Client: My target is a DUF4304 domain-containing protein from an unclassified Cupriavidus, possibly just one domain of it. What site does my helical minibinder address?

Target: MMDSKKPFSTSGAFGNAAKKAGFNGAGNTRFIEYSSYWVIINRQKSAYGKQFYVNVGILFKELLEYPLGVGNIGMVLKMKSSIEPHARWRIERSPGMPSDIVERINRSIEGEQMNELELALFETFSSLLAFLSQNHNRSTIRKLHSEGQLPAILLKEV

Starting binder: MSEEQKKIIEILKESNASADAIYDVVAFLVDQGEKDEEFIKEILKIGIDEKEELLEEFKEEYEDSQDDDEDMKKKIEFVIKLLESL

Co-folded model of the target and the binder:
Amino acid sequence: MMDSKKPFSTSGAFGNAAKKAGFNGAGNTRFIEYSSYWVIINRQKSAYGKQFYVNVGILFKELLEYPLGVGNIGMVLKMKSSIEPHARWRIERSPGMPSDIVERINRSIEGEQMNELELALFETFSSLLAFLSQNHNRSTIRKLHSEGQLPAILLKEV
Amino acid sequence: MSEEQKKIIEILKESNASADAIYDVVAFLVDQGEKDEEFIKEILKIGIDEKEELLEEFKEEYEDSQDDDEDMKKKIEFVIKLLESL
């Protein structure tokens, strides 16, 4: 209708898609709180052009050393300040992710197609959340990892 | 400043928060309605050695804000003015 002429922006597309998928936050790091863990997504800019990566992080509430009384800020800090999330992986490697999603994202960036980029990112985030809705605790994530179904980096206390 | 605000400042300093982390924290705070100018300035000062990088991030967010989210544009503009004053 009126948005066919939006300026192309990868950060804008990321933020719009994340908000639409239900993530909280602003800027390059977004999050959702679940009962047993926090889900974090982070846009990591490429040093080589307009491309970017999306990192997924999980912070298990039972493993946190300091109170969440600092709220959602603590989650942002864990992702950004060299404090590693308990589990982390590239979003495109999430179980159930459509196999063409990286290609669609990259084509949309190359063609500067704002609406197509937002759609591809929204589908990416929605697929991540669909996977996580079926796997809501530490033991489930650990099992998927040990079985080779989730190519994640896990801290040893997981 | 409240005790929670002081704790946030402490965590940011102790973790050697990068310009990206400072940007994300401030963007989140203003999105949630934070209006304590002194608190926001103290956070920005932690990253002031990378002032140009911080300004670039906030200006990108300002330009990326949707036309129907004018409140967020004003919040980001407010932060840009604070940062420029430092």
């Amino acid at each position: 209708m009126m948005d066919s002429k939006k300026p192309f922006s990868t950060s804008g597309a990321f933020g719009n898609a994340a908000k639409k998928a239900g993530f909280n936050g602003a800027g390059n790091t977004r999050f959702i709180e679940y009962s047993s863990y926090w889900v974090i997504i982070n846009r990591q800019k490429s040093a080589y052009g307009k491309q970017f990566y999306v990192n997924v992080g999980i912070l298990f509430k039972e493993l946190l050393e300091y109170p969440l009384g600092v709220g959602n800020i603590g989650m942002v800090l864990k992702m950004k300040s060299s404090i590693e999330p308990h589990a982390r992986w590239r979003i495109e490697r999430s179980p159930g992710m459509p196999s063409d999603i990286v290609e669609r994202i990259n084509r949309s960036i190359e063609g500067e197609q704002m609406n197509e980029l937002e759609l591809a990112l929204f589908e990416t985030f929605s697929s991540l959340l669909a996977f996580l809705s079926q796997n809501h605790n530490r033991s489930t994530i650990r099992k998927l990892h040990s079985e080779g179904q989730l190519p994640a980096i896990l801290l040893k206390e997981v | 400043m409240s005790e929670e605000q002081k704790k946030i400042i402490e965590i940011l300093k102790e973790s050697n928060a990068s310009a990206d982390a400072i940007y994300d924290v401030v963007a989140f705070l203003v999105d949630q309605g934070e209006k304590d100018e002194e608190f926001i300035k103290e956070i920005l000062k932690i990253g002031i050695d990378e002032k140009e990088e911080l300004l670039e991030e906030f200006k990108e967010e300002y330009e990326d804000s949707q036309d129907d989210d004018e409140d967020m544009k004003k919040k980001i503009e407010f932060v840009i003015k604070l940062l420029e004053s430092l």

Consultant: It covers the target's loop and strand from Gly25 to Phe31, the helical region from Asn72 to around Lys80, and a polar patch including Ser9, Ser11 and Lys19. All structures and outcomes here are computed, with no experimental confirmation. Each design is compared with the template, the best binder up to that point.

Client: What does Asp69Glu do in the binder?

Consultant: It is predicted to be neutral, so the template stays. Either acid forms a salt bridge from this binder loop to target Lys19, suggesting that the flexible lysine accommodates both lengths. Some packing elsewhere is lost at no evident cost.

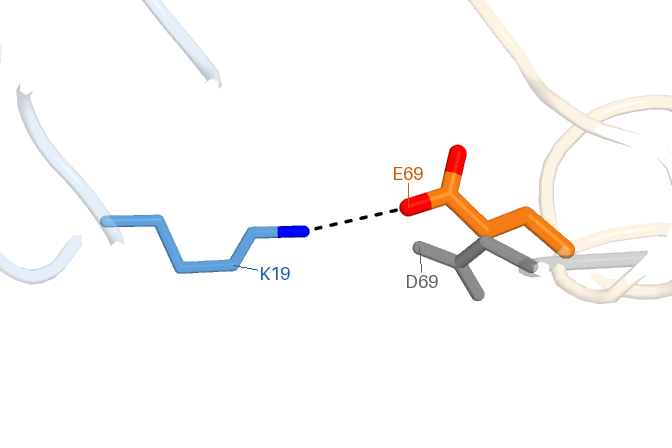
Asp69Glu beside target Lys19, with the old side chain gray, the new one orange and target residues blue. Here and below, any dashes link polar atoms that lie close in one sampled model; some don't hold up in repeat predictions, and the text doesn't count them.

Client: And Ser15Asp, in the first helix?

Consultant: It ranks worse and is dropped. Binder Ser15 rests against target Ser81, whereas the aspartate design cannot be placed reliably. A charge may be awkward in this close approach, though there are no trustworthy new contacts to check.

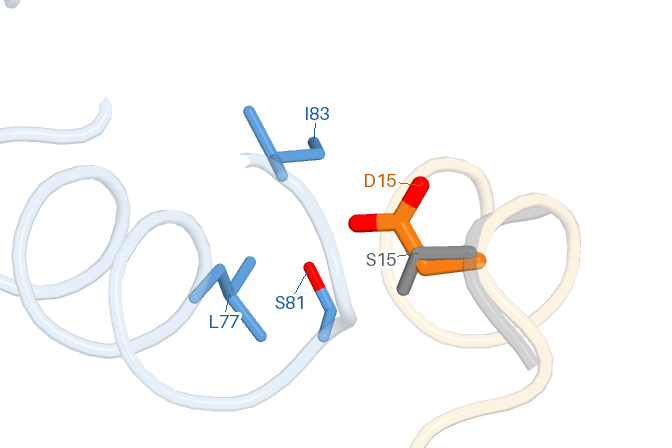
Ser15Asp laid onto the template's pose, near target Leu77, Ser81 and Ile83.

Client: What about Leu12Ile/Asp24Glu?

Consultant: The calculation disfavors the pair, and its docking is uncertain. In the template, Leu12 packs against target Leu77, while Asp24, in the second helix, hydrogen-bonds to the target's Asn28 backbone and Thr29 and pairs with its Lys80. A longer acid could overshoot those partners, but the leucine change may also be responsible.

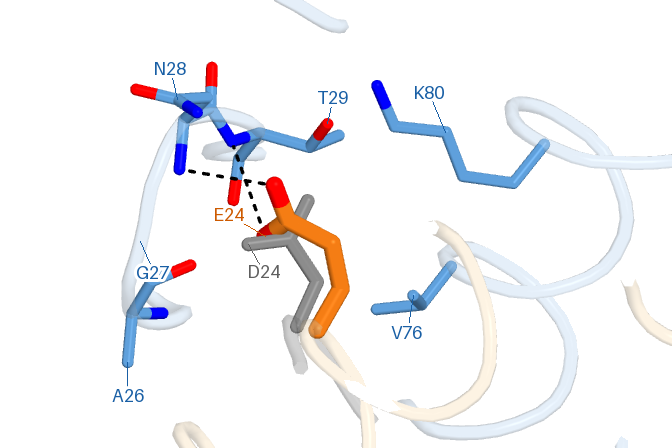
Asp24Glu with target Asn28, Thr29 and Lys80.

Client: How does Ile8Val fare?

Consultant: It ranks about level and is not kept. This first-helix side chain trades target Val70 for Ile73, so a smaller hydrophobic group still finds a partner. The salt bridge from binder Asp20 to target Lys80 also disappears, without apparent penalty.

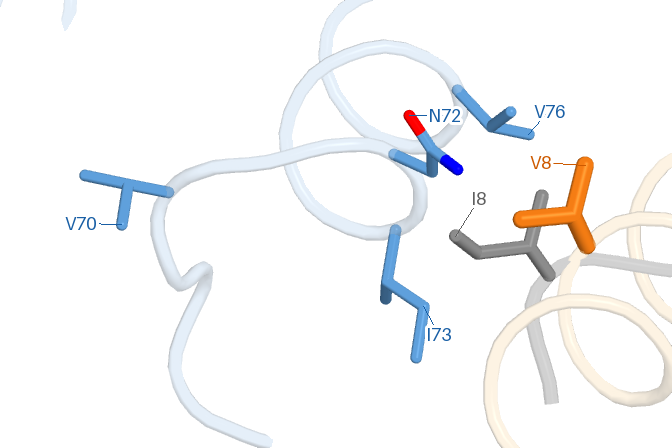
Ile8Val near target Val70 and Ile73.

Client: What happens with Glu4Leu/Ala27Met?

Consultant: This design is less likely to bind, by the model. Binder Glu4 only grazes target Gly69 and Val70, and binder Ala27 sits against target Ala26. With both replaced, no dependable arrangement emerges. Methionine might crowd the target loop, but the two effects cannot be separated.

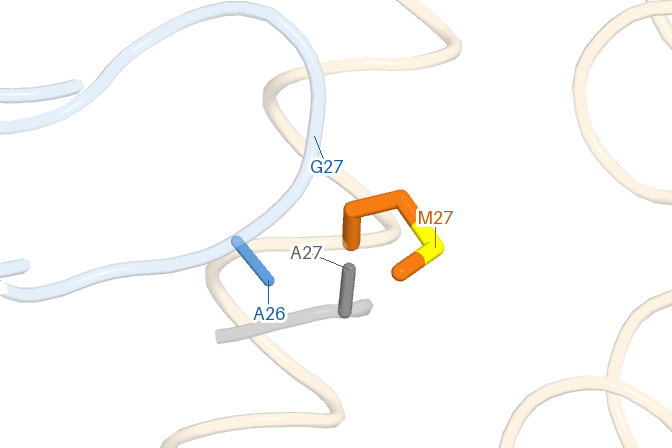
Ala27Met beside target Ala26 and Gly27.

Client: And Asp20Ser/Phe28Asn, both in the second helix?

Consultant: The pair comes out ahead in the prediction and becomes the template. Ser20 gives up the salt bridge to target Lys80 and finds no lasting partner. Binder Phe28 lay against target Gly25, Phe31, Asn72 and Ile73; the asparagine packs against target Gly25 and Ala26 and hydrogen-bonds to the Ala26 backbone. An amide plausibly suits a loop whose small residues leave the backbone accessible, although neither change can be credited alone.

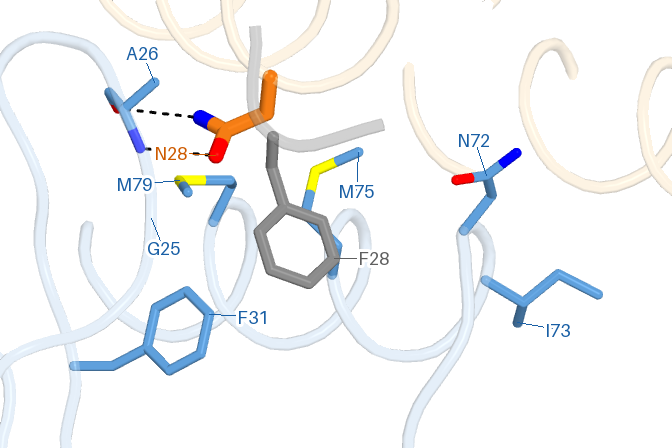
Phe28Asn among target Gly25, Ala26, Phe31, Asn72 and Ile73.

Client: What does Leu29Val/Asp31Met do on that template?

Consultant: It is predicted to be strongly deleterious, and the template stands. Binder Leu29 had no consistent partner, yet valine reaches target Ile73; methionine meets target Ala26, as Asp31 did. These contacts do not explain the drop. Valine's branching next to the backbone may unsettle the second helix, but that is a guess.

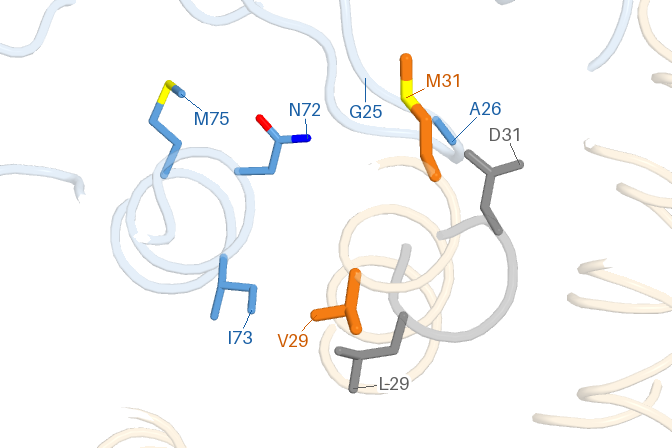
Leu29Val/Asp31Met near target Ala26 and Ile73.

Client: What about Gln32Val?

Consultant: It comes out behind in the prediction and is set aside. Binder Gln32, late in the second helix, brushes target Asn72. Valine packs against target Gly71 instead, and binder Ile11 loses target Leu77. A long side chain that sits comfortably in a helix may serve better here than a short, branched one.

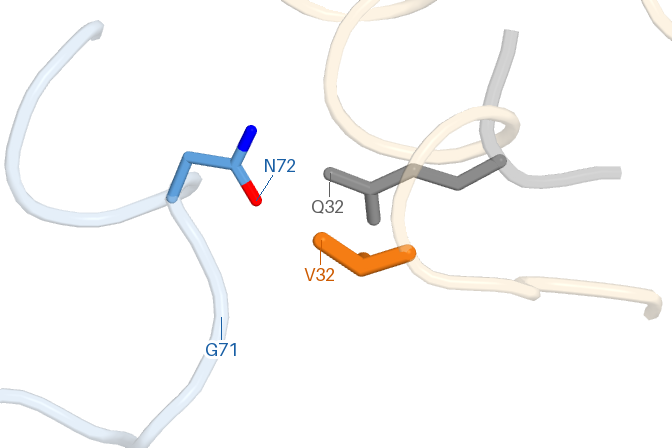
Gln32Val beside target Gly71 and Asn72.

Client: And Asp64Glu, in the fourth helix?

Consultant: That ranks worse, so aspartate stays. Binder Asp64 hydrogen-bonds to target Ser9, Ser11 and the Gly12 backbone, while glutamate retains only Ser9. The charge is identical, so the likely problem is length: an extra methylene moves the carboxylate out of a compact nest of donors.

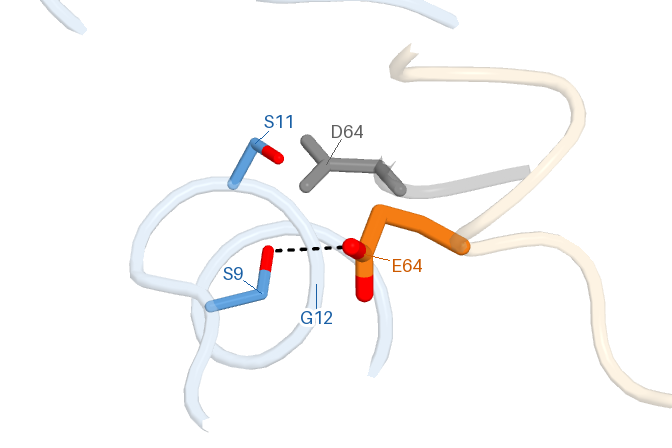
Asp64Glu with target Ser9, Ser11 and Gly12.

Client: How does Ala27Gly do?

Consultant: The calculation strongly disfavors it, and it is discarded. Binder Ala27 makes only glancing contact with target Ala26, yet the glycine design has no reliable placement. Glycine's flexibility may weaken the helix that presents the neighboring binder residues Asp24 and Asn28.

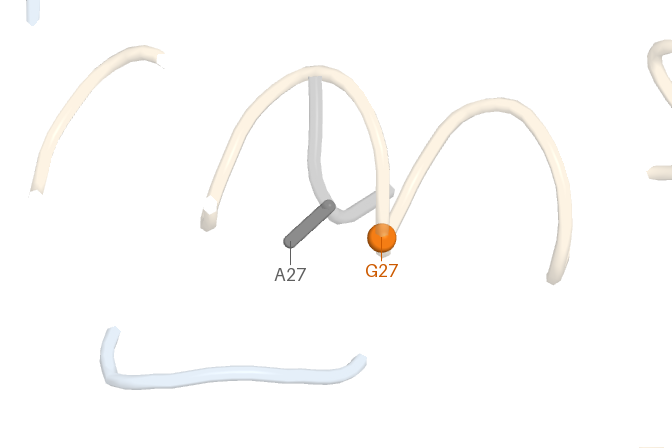
Ala27Gly, with no target residue close enough to be drawn.

Client: What about Gln32Thr/Glu57Arg?

Consultant: This pair ranks far worse and is not carried forward. Threonine loses the light contact with target Asn72, and binder Ile11 again leaves target Leu77. In the fourth helix, Glu57 skims target Asn28 and Lys45; arginine skims only that asparagine. A positive charge near Lys45 could be repelled, and threonine branches as valine does, so either change could contribute.

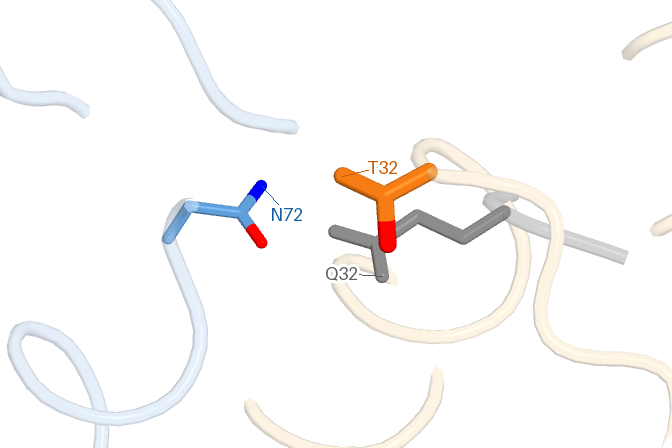
Gln32Thr near target Asn72.

Client: And Ile8His?

Consultant: The prediction is essentially unchanged, and isoleucine stays. Histidine gives up the packing against target Ile73, and binder Ile11 parts from target Leu77. Position 8 seems tolerant, and losing the Ile11 contact is evidently not enough to explain the setbacks at position 32.

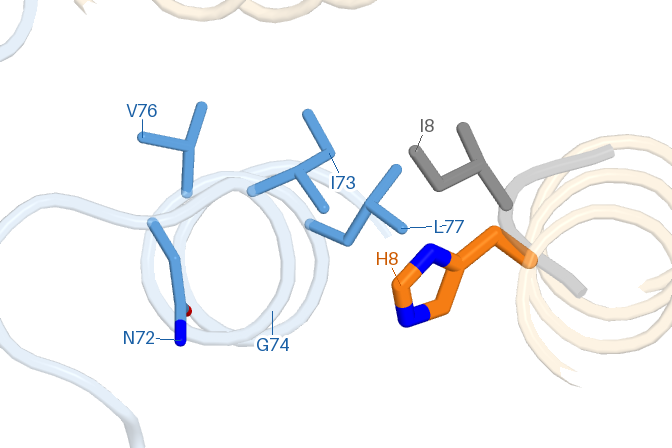
Ile8His near target Ile73, Val76 and Leu77.

Client: What does Val25Glu do?

Consultant: By the model, it is less likely to bind, so valine remains. Binder Val25, in the second helix, lightly touches target Val76. Glutamate finds no stable partner, the binder shifts, and its Ile11 loses target Leu77. A charge probably fits poorly opposite this hydrophobic face.

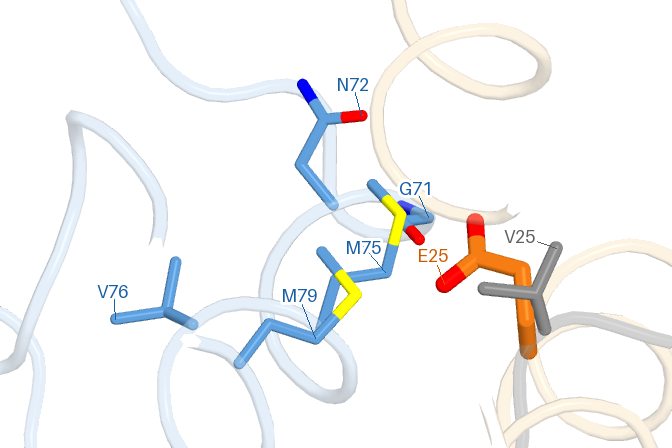
Val25Glu facing target Met75, Val76 and Met79.

Client: How about Tyr23Ser, in the same helix?

Consultant: It is predicted to be neutral and is not adopted. The tyrosine ring lies on target Gly27, a contact serine cannot maintain. Elsewhere, binder Ile11 gains target Ile83 and binder Gln66 hydrogen-bonds to target Asn16, perhaps offsetting the loss.

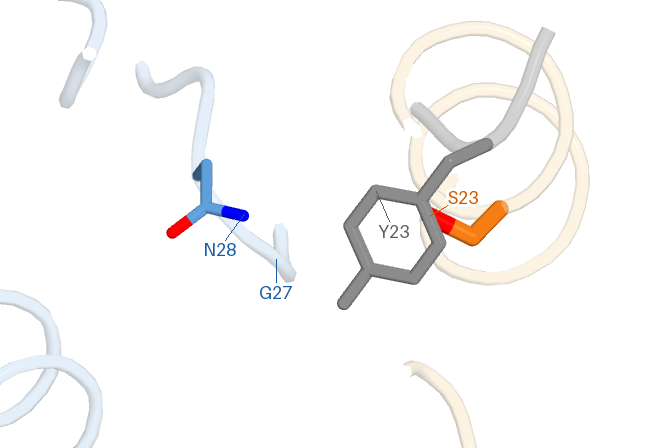
Tyr23Ser beside target Gly27 and Asn28.

Client: And Tyr23Phe?

Consultant: This change is favored by the calculation and joins the template. The ring stays on target Gly27, where the absence of a side chain lets a flat group approach closely. Binder Asp24 gains packing against target Lys80, and the bond from binder Gln66 to target Asn16 appears again. Phenylalanine may do better because it combines those gains with the ring contact, though why removing the hydroxyl helps is unclear.

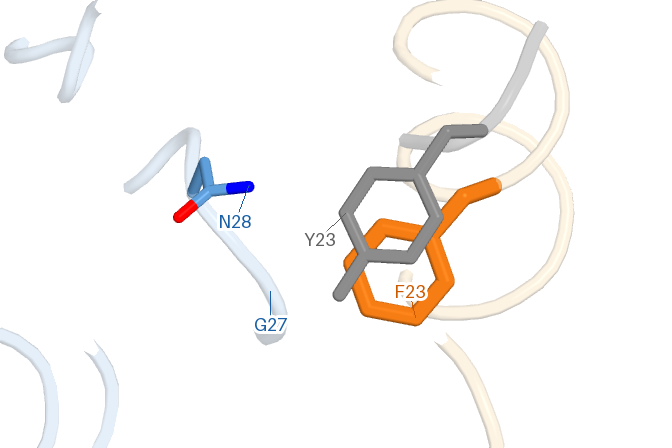
Tyr23Phe with target Gly27 and Asn28.

Client: What happens with Asp24Thr?

Consultant: It comes out far behind in the prediction, so aspartate is retained. The hydrogen bonds to the target's Asn28 backbone and Thr29 vanish, as does the salt bridge to its Lys80; threonine merely grazes Thr29. Binder Gln66 also loses target Asn16. A neutral hydroxyl apparently cannot replace a carboxylate serving several partners.

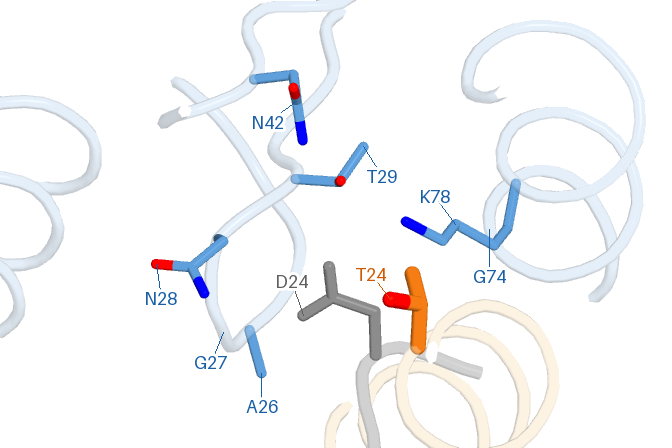
Asp24Thr near target Asn28 and Thr29.

Client: What about Asp31Trp?

Consultant: It is predicted to be beneficial and gives a new template. Binder Asp31 touched only target Ala26, whereas tryptophan spreads across the target's Asn24, Gly25, Ala26, Phe31 and Met75. The broad ring probably helps by spanning the loop and the neighboring hydrophobic surface. The binder also shifts: its Glu4 and Lys7 meet target Ile73 and its Ile8 meets Asn72, while some packing against target Leu77 and Lys80 is lost.

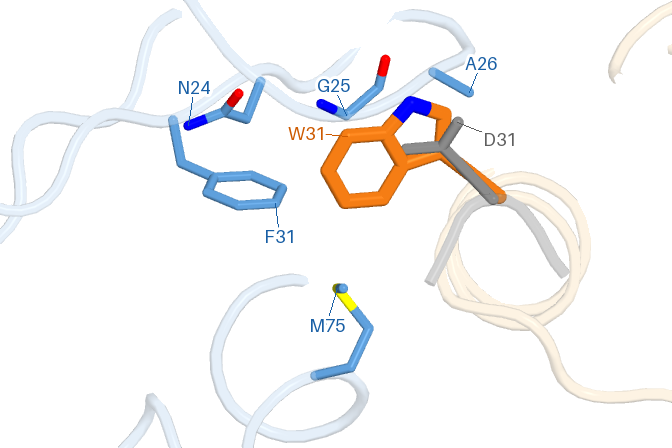
Asp31Trp among target Asn24, Gly25, Ala26, Phe31 and Met75.

Client: And Glu4Tyr?

Consultant: It ranks worse and is left out. Binder Glu4 packs against target Ile73, but tyrosine only brushes Asn72 and Ile73. The binder moves, its Lys7 losing target Ile73 and its Ile8 losing Asn72 and Val76. The bulky ring may keep the first helix from settling.

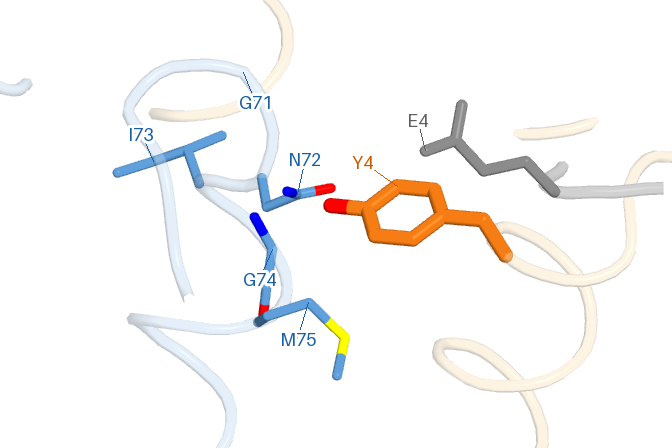
Glu4Tyr near target Asn72 and Ile73.

Client: Which design is best overall?

Consultant: The one carrying Asp20Ser/Tyr23Phe/Phe28Asn/Asp31Trp. It ranks far better than the start and has a confidently predicted interface.

Final binder: MSEEQKKIIEILKESNASASAIFDVVANLVWQGEKDEEFIKEILKIGIDEKEELLEEFKEEYEDSQDDDEDMKKKIEFVIKLLESL

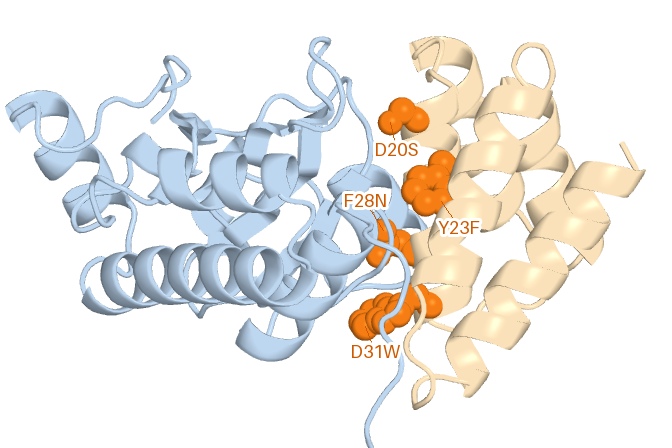
The final complex, with the target pale blue, the binder pale orange and side chains that differ from the start as orange spheres.

Client: So what does this target want from a binder?

Consultant: The predictions favor short acids at binder positions 24 and 64: one bonds to the target's Asn28 backbone and Thr29, the other to its Ser9, Ser11 and Gly12. They also favor phenylalanine at 23 over target Gly27, and tryptophan at 31 between the target loop and Met75. Asparagine at 28 bonds to the target's Ala26 backbone, though its benefit appears only together with Ser20.

In the final model, binder Val25 and Leu29 cover target Met79 and Met75, binder Gln32 bonds to target Asn72, and acids at 57 and 69 pair with target Lys45 and Lys19. Position 8 tolerates variety, and 69 accepts either acid.

The predictions advise against lengthening Asp64, putting threonine at 24, adding an acid at 15 or 25, or placing tyrosine at 4. They also disfavor glycine at 27 and short, branched side chains at 32, probably because the second helix must hold its shape against the target loop.